A phenylalanine sits midway along a strand of the target, an MBG domain-containing protein from Marinilabiliales, with a valine next door and an aspartate a few residues away on either side. Our binder is a nanobody modelled against this stretch.

Target sequence: GTLSAGSNYDLTFVSKDFAVTQKQITITADAGQTKVYGGADPTFTYTTSATLEIGDSFSGVLSRTSGESVGSYAILQGTLSAGSNYDLTFVSKDFAVTQKQIT

Starting nanobody: QVQLVESGGGLVQAGGSLRLSCVVSGSISSNYQVGWYRQAPGKQRELVAAITSKGSTLYVDSVKGRFTISKDNAKKTVYLQMNSLKPEDTADYFCNLRSLVVAGEDVWGQGTQVTVSS

Predicted structure:
Amino acid sequence: GTLSAGSNYDLTFVSKDFAVTQKQITITADAGQTKVYGGADPTFTYTTSATLEIGDSFSGVLSRTSGESVGSYAILQGTLSAGSNYDLTFVSKDFAVTQKQIT
Amino acid sequence: QVQLVESGGGLVQAGGSLRLSCVVSGSISSNYQVGWYRQAPGKQRELVAAITSKGSTLYVDSVKGRFTISKDNAKKTVYLQMNSLKPEDTADYFCNLRSLVVAGEDVWGQGTQVTVSS
């Protein structure tokens, strides 16, 4: 075939579509969160797969499915957010309401 | 309405393998977690492994390196591959579907029994 001046030219097909994509962070509810029947709910805790960039912060709180009977309840992402620069993936665990011991 | 059907349980010798399947039927919201729980006689049901709709996974320490959770979106099926099984893994295994953002009741399957003989 014809050898071209192509080796002397920039033949890079540069896509100009540089996208600033969201930072991915996994939020995992901490294990073993519980209360005794009749007690107040704790503030639910979690761990993160990475820290936020300087100047950014989490807002909001985790929640749970409703109910006060002894049993197990799903911990939910609730209002927890880090803003539009972040894509949060939430991993749920169980919250336990346990029996009150009466002697 | 959503239904979960588990299969793949049975009797296996220690060191053996089983693969559990959880087939999800019905319409599912876009932000969910499927978990495998187990319950041995006289014990409370406990989470074993979970996978989110975005593919993040969670394992309890006692099964890390031995169990693998995965999903096949085309078949609407979640699998638990259980290798190097021990007698302590003997339990009823239940599939659970949970919405992660919107409050609602979890959906549970009927369970499948796994028995590991020594």
């Amino acid at each position: 075939g014809t050898l071209s001046a192509g080796s002397n030219y920039d033949l890079t097909f540069v896509s100009k579509d540089f996208a600033v994509t969201q930072k991915q962070i996994t939020i995992t509810a901490d294990a073993g969160q519980t209360k005794v029947y009749g007690g107040a709910d704790p503030t639910f805790t979690y761990t993160t797969s990475a820290t936020l960039e300087i100047g950014d912060s989490f807002s909001g709180v985790l929640s749970r499915t409703s109910g006060e009977s002894v049993g197990s309840y799903a911990i939910l992402q609730g209002t927890l957010s880090a803003g539009s620069n972040y894509d949060l993936t939430f991993v749920s665990k169980d919250f336990a309401v346990t029996q009150k011991q009466i002697t | 309405q959503v239904q979960l059907v588990e299969s793949g349980g049975g009797l296996v010798q220690a060191g053996g393998s089983l693969r559990l399947s959880c087939v999800v039927s019905g319409s599912i919201s876009s932000n969910y977690q499927v978990g495998w729980y187990r319950q041995a006689p006289g014990k409370q049901r406990e989470l074993v492994a979970a996978i989110t709709s975005k593919g993040s996974t969670l394992y309890v320490d006692s099964v890390k390196g031995r169990f693998t959770i995965s999903k096949d979106n085309a078949k609407k099926t979640v699998y638990l591959q259980m290798n190097s099984l021990k007698p302590e893994d003997t339990a009823d295994y239940f599939c659970n579907l949970r919405s992660l953002v919107v409050a609602g009741e979890d959906v549970w399957g009927q369970g499948t029994q796994v028995t590991v003989s020594s």

All structures and outcomes here are computed predictions, with no experimental confirmation. Numbering runs sequentially along each chain rather than following an antibody scheme. Mutated residues always belong to the binder, and their contact partners to the target. Each variant is built on the best design so far, the incumbent.

## Variant 1: Positions 52, 58, 100

The mutations are Thr52 to Gly, Leu58 to Ile and Leu100 to Thr. Thr52 and Leu58 rest on target Val91, and Leu100 on Phe90. I'd call this a heavy loser for predicted binding. No reliable pose emerges, perhaps because too much packing changes at once.

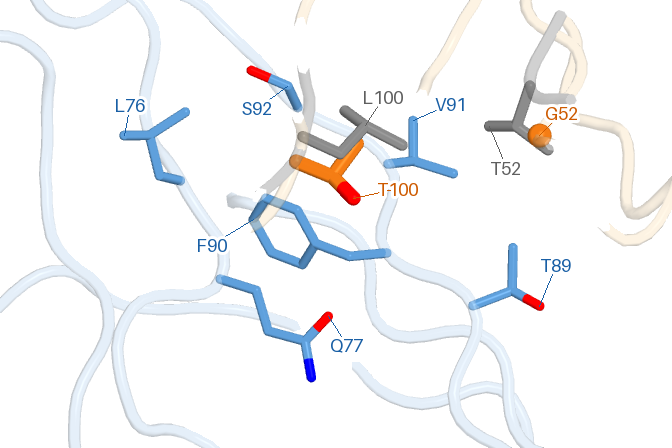
Leu100 to Thr and Thr52 to Gly near target Phe90 and Val91, with old side chains gray, new ones orange and target residues blue. Each close-up shows one of several predicted models, with close polar atoms joined by dashes; only those that persist from model to model count as bonds in the text.

## Variant 2: Positions 54, 58, 100

Lys54 to Leu replaces the salt-bridge partner of target Asp87, while Leu58 to Glu and Leu100 to Val alter residues lying against Val91 and Phe90. With these introduced, predicted binding is greatly weakened. The complex is unresolved, plausibly because leucine cannot pair with aspartate.

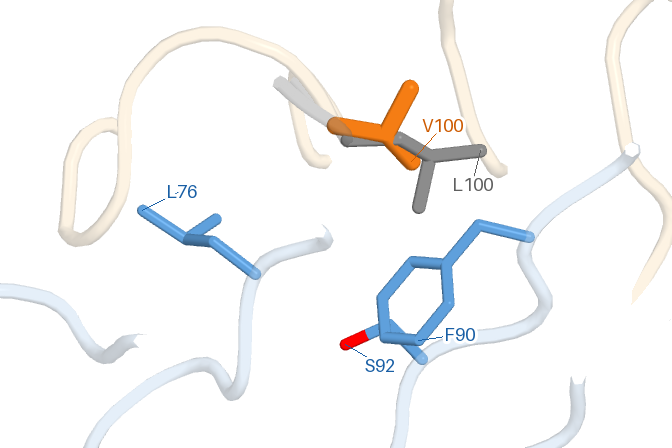
Leu100 to Val, overlaid near target Leu76 and Phe90.

## Variant 3: Positions 56, 99, 100

Ser56 to Tyr and Ser99 to Thr change residues that only graze the target, and Leu100 to Thr changes the Phe90 contact. This form is predicted to grip more tightly and becomes the incumbent.

Tyr56 leans on target Thr26 and Val91. Thr100 gives up Phe90 but keeps a backbone hydrogen bond to Gln77, and binder Val101 gains one to Gly78. The added ring and backbone pairing may outweigh the lost packing.

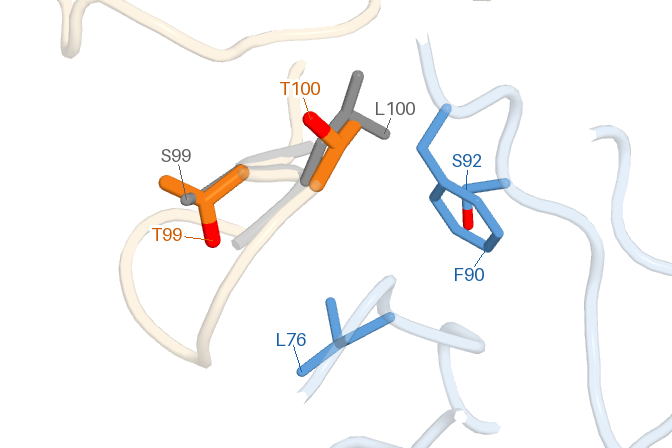
Leu100 to Thr and Ser99 to Thr near target Leu76 and Phe90.

## Variant 4: Positions 33, 54, 56, 98

Gln33 to Thr, Lys54 to Tyr, Tyr56 to His and Arg98 to Gly replace partners of target Ser92, Asp87, Val91 and Asp94, respectively. The result is a far looser predicted binder. It finds no convincing placement, probably reflecting the removal of both salt bridges.

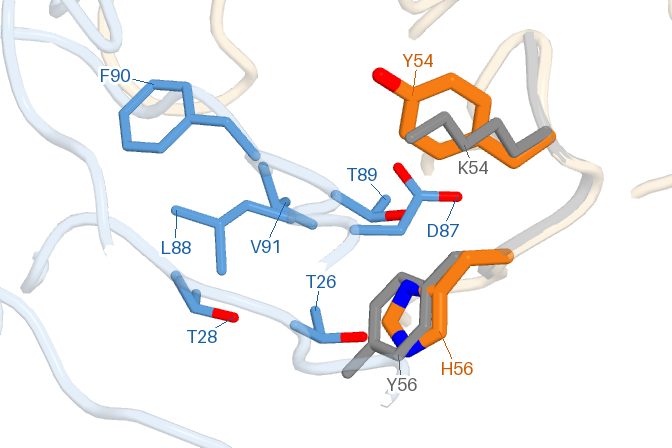
Lys54 to Tyr and Tyr56 to His, overlaid near target Asp87 and Val91.

## Variant 5: Positions 58, 101, 104

Leu58 to Ile alters a Val91 contact, Val101 to Thr the Gly78 partner, and Gly104 to Ser a residue with no lasting contact. This variant is a weaker predicted binder. Both contacts survive and binder Ala103 gains target Thr65, so the contacts don't explain the decline.

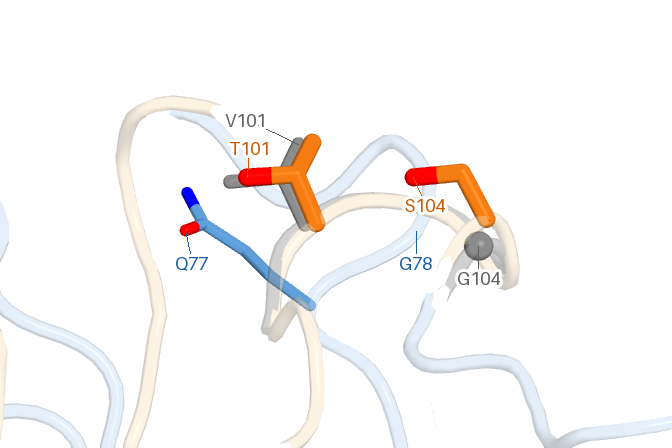
Val101 to Thr and Gly104 to Ser, with target Gln77 and Gly78.

## Variant 6: Positions 54, 56, 58, 101

Lys54 to Leu changes the Asp87 partner, Tyr56 to Lys and Leu58 to Gln the Val91 contacts, and Val101 to Leu the Gly78 partner. Against the incumbent, this loses badly on predicted affinity. Its placement is uncertain, possibly because a salt bridge and hydrophobic cover disappear together.

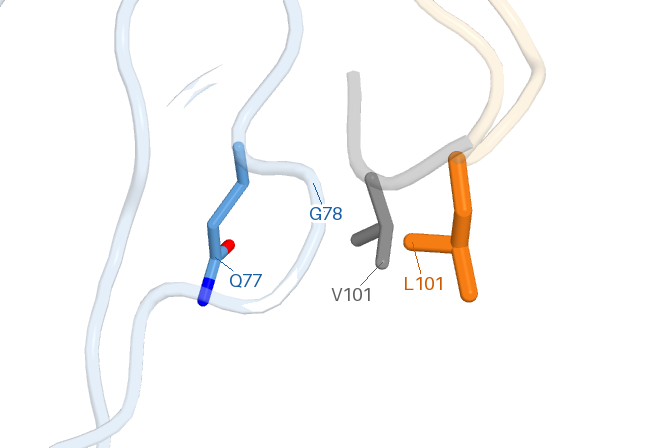
Val101 to Leu, overlaid near target Gln77 and Gly78.

## Variant 7: Positions 33, 52, 58, 100

Gln33 to Glu, Thr52 to Asp, Leu58 to Lys and Thr100 to Leu change residues touching target Ser92, Thr89, Val91 and Gln77. I'd call the set a big predicted loser. There is no dependable pose, and three new charges may sit poorly against uncharged partners.

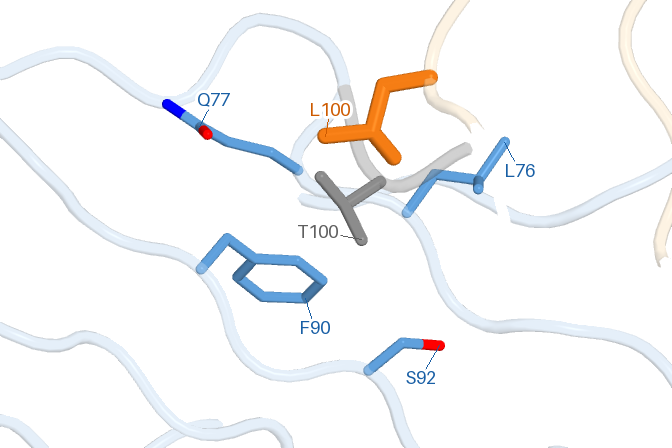
Thr100 to Leu, overlaid near target Gln77 and Phe90.

## Variant 8: Positions 56, 98, 100, 102

Tyr56 to Arg, Arg98 to Lys and Thr100 to Leu alter partners of target Val91, Asp94 and Gln77, while Val102 to Arg replaces a residue brushing Leu76. Together they sharply weaken predicted binding, leaving no clear pose. Lysine keeps the charge at 98 but may not span target Ser92 and Asp94 as arginine's branched head does.

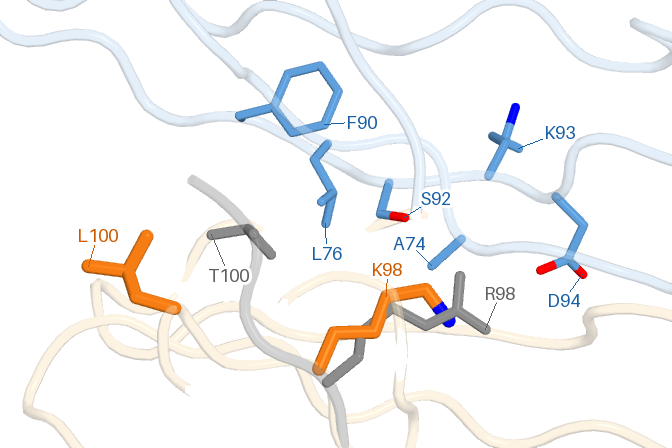
Thr100 to Leu and Arg98 to Lys, overlaid near target Phe90 and Asp94.

## Variant 9: Positions 56, 98, 101, 102

Tyr56 to Ser, Arg98 to Lys, Val101 to Thr and Val102 to Arg change residues facing target Val91, Asp94, Gly78 and Leu76. This form is modelled to grip less tightly. It docks differently, with binder Arg102 against target Thr45 and Tyr46, suggesting that the original site has lost its hold.

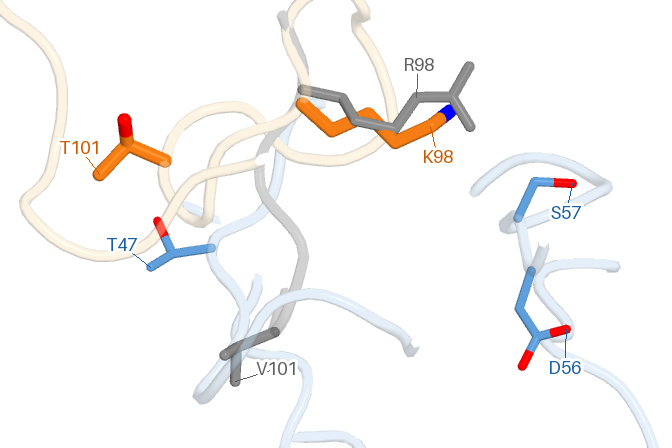
Arg98 to Lys and Val101 to Thr near target Thr47 and Asp56, with the old binder overlaid.

## Variant 10: Positions 33, 56, 101

Gln33 to Leu replaces a hydrogen-bond partner of target Ser92's backbone, while Tyr56 to His and Val101 to Asp alter partners of Val91 and Gly78. The resulting binder is predicted to be much looser. It has no settled pose, and leucine's inability to make that side-chain bond may contribute.

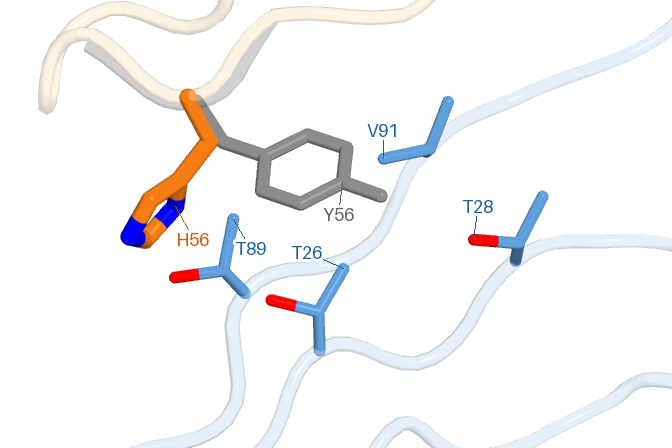
Tyr56 to His, overlaid near target Thr26 and Val91.

## Variant 11: Positions 31, 56, 100, 101

Tyr56 to Ser and Thr100 to Leu revert the residues touching target Val91 and Gln77. Val101 to Thr alters the Gly78 partner, and Asn31 to Asp lies off the interface. The variant is predicted to be about equally effective, so the incumbent stays.

The tyrosine's packing goes, but Leu100 regains target Phe90 and other starting contacts return. These may compensate, or the retained Thr99 may matter more than its faint contact suggests.

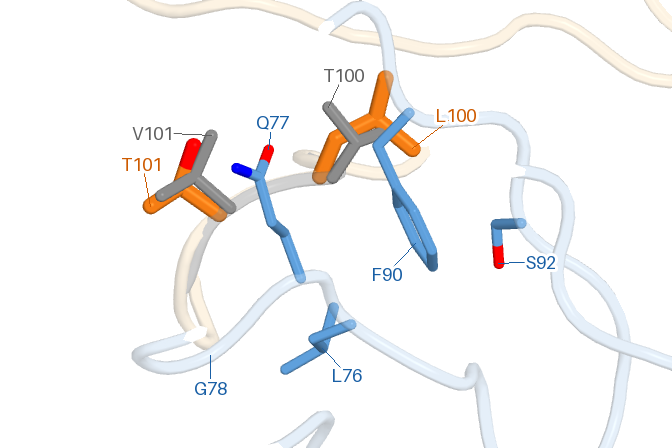
Thr100 to Leu and Val101 to Thr near target Gly78 and Phe90.

## Variant 12: Positions 33, 56, 98, 100

Tyr56 to Ser and Thr100 to Leu recur, now with Gln33 to Glu and Arg98 to Lys, at two residues that hydrogen-bond to target Ser92. This variant loses heavily on predicted affinity and lacks a credible pose. Since variant 11 tolerates the reversions, suspicion falls on the other two mutations.

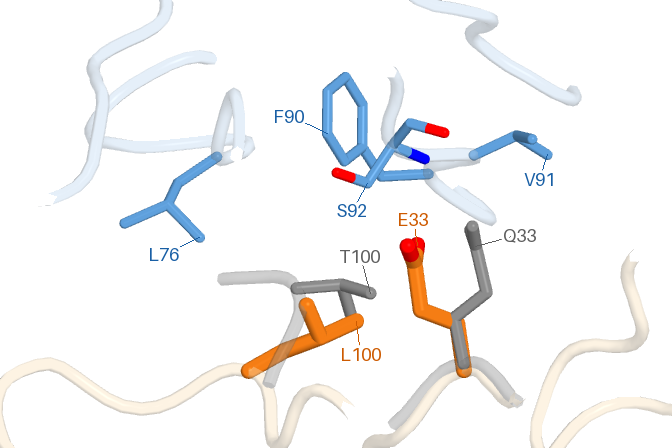
Thr100 to Leu and Gln33 to Glu, overlaid near target Phe90 and Ser92.

## Variant 13: Positions 54, 58, 98

Lys54 to Ala, Leu58 to Tyr and Arg98 to Lys replace partners of target Asp87, Val91 and Asp94. I'd call this a major loser for predicted binding. Docking is unresolved, perhaps because one salt bridge is deleted and the other reshaped.

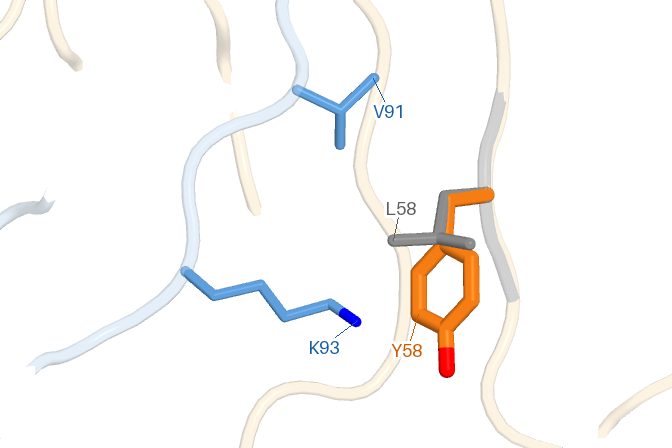
Leu58 to Tyr, overlaid near target Val91 and Lys93.

## Variant 14: Positions 33, 54, 98

Gln33 to Trp, Lys54 to His and Arg98 to Tyr put rings opposite target Ser92, Asp87 and Asp94. With these in the incumbent, predicted binding is severely weakened. No firm pose appears, likely because rigid rings cannot reproduce the polar contacts of flexible side chains.

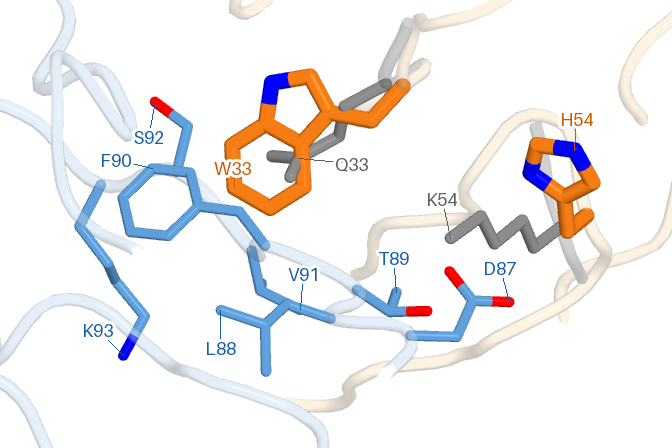
Lys54 to His and Gln33 to Trp, overlaid near target Asp87 and Ser92.

## Variant 15: Positions 98, 99, 102

Arg98 to Val replaces the Asp94 partner, while Thr99 to Leu and Val102 to Ser change residues skimming target Leu76. This form is expected to grip far less tightly and cannot be placed reliably. Losing arginine, the best connected of the three, is the likeliest cause.

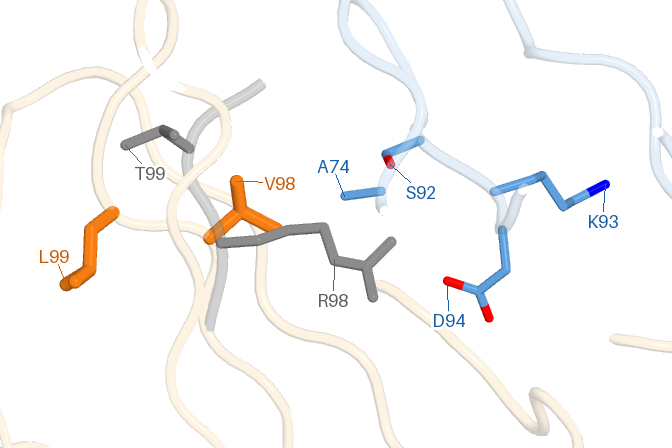
Arg98 to Val and Thr99 to Leu, overlaid near target Ala74 and Asp94.

## Variant 16: Positions 52, 58, 101, 102

Thr52 to Gly and Leu58 to Ile alter residues resting on target Thr89 and Val91. Val101 to Thr changes the Gly78 partner, and Val102 to Asp a glancing contact with Leu76. This variant wins on predicted affinity and becomes the incumbent.

Gly52 makes no stable contact, but binder Tyr56 leaves target Thr26 to lie along Thr89, Phe90 and Val91, hydrogen-bonding to Phe90's backbone. Binder Lys54 adds a hydrogen bond to Thr89, and Ile58 reaches Lys93. Glycine may make room for the tyrosine, which would fit its poor showing alongside Ser56 in variant 1, though no mutation is isolated here.

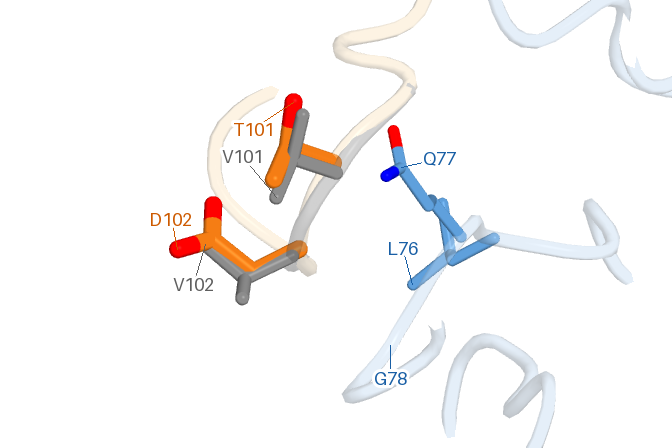
Val101 to Thr and Val102 to Asp near target Leu76, Gln77 and Gly78.

## Variant 17: Positions 56, 58, 101, 103

Tyr56 to Phe, Ile58 to Val and Thr101 to Asn alter partners of target Phe90, Val91 and Gly78, and Ala103 to Thr changes a residue grazing Thr65. The result is a much looser predicted binder with no trustworthy pose. Losing tyrosine's hydroxyl and trimming the packing at 58 could both contribute.

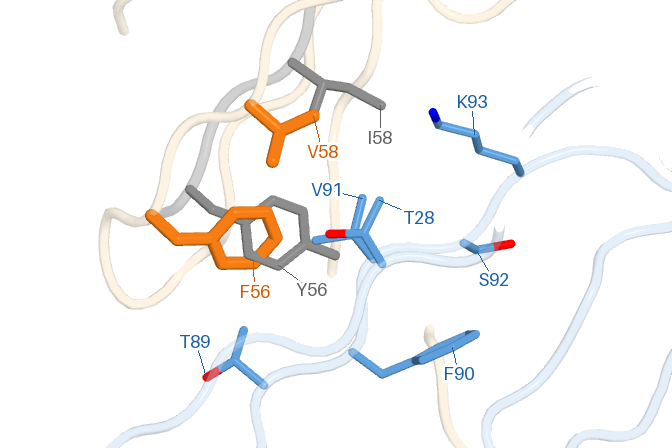
Tyr56 to Phe and Ile58 to Val near target Phe90, Val91 and Lys93.

## Variant 18: Positions 56, 98, 102, 103

Tyr56 to Leu and Arg98 to Thr replace partners of target Phe90 and Asp94, while Asp102 to Tyr and Ala103 to Gly change residues brushing Leu76. This is a far weaker predicted binder. Its placement is unclear, probably because two well-connected side chains go together.

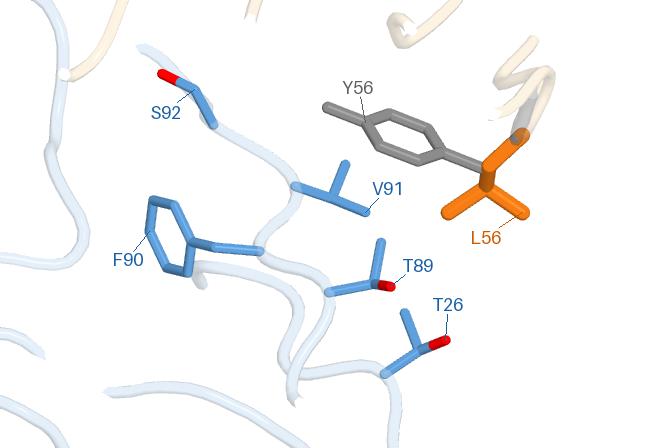
Tyr56 to Leu, overlaid near target Thr89, Phe90 and Val91.

## What this target wants

The best design is variant 16, predicted to bind far better than the start, with a moderately confident interface. It carries Thr52 to Gly, Ser56 to Tyr, Leu58 to Ile, Ser99 to Thr, Leu100 to Thr, Val101 to Thr and Val102 to Asp.

Final sequence: QVQLVESGGGLVQAGGSLRLSCVVSGSISSNYQVGWYRQAPGKQRELVAAIGSKGYTIYVDSVKGRFTISKDNAKKTVYLQMNSLKPEDTADYFCNLRTTTDAGEDVWGQGTQVTVSS

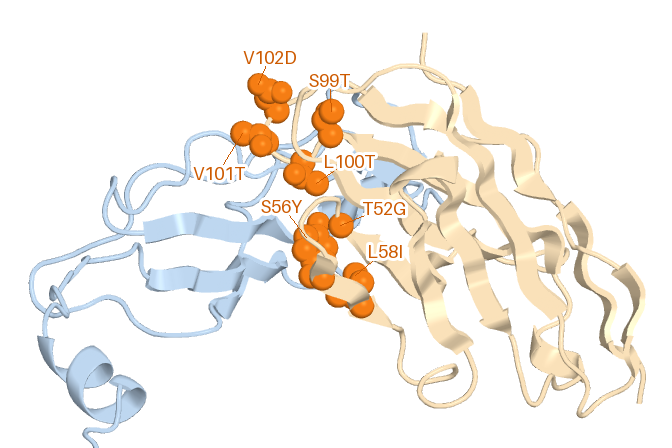
The final complex, with the target pale blue, the binder pale orange and side chains that differ from the start as orange spheres.

The predictions favor a positive charge at each end of the site, with binder Lys54 on target Asp87 and binder Arg98 on target Asp94, supported by framework Tyr37. Between them, they favor Gln33 bonding to target Ser92, Tyr56 lying along the strand with glycine at 52, and an aliphatic residue at 58 over target Val91. Binder positions 100 and 101 pair with target Gln77 and Gly78 through their backbones, which allows some side-chain variety.

Because mutations always come in groups, individual roles remain inferences. Still, every variant that replaces binder Gln33, Lys54 or Arg98 fares worse, even with lysine at 98. The predictions favor leaving those three alone and keeping charged side chains away from target Val91.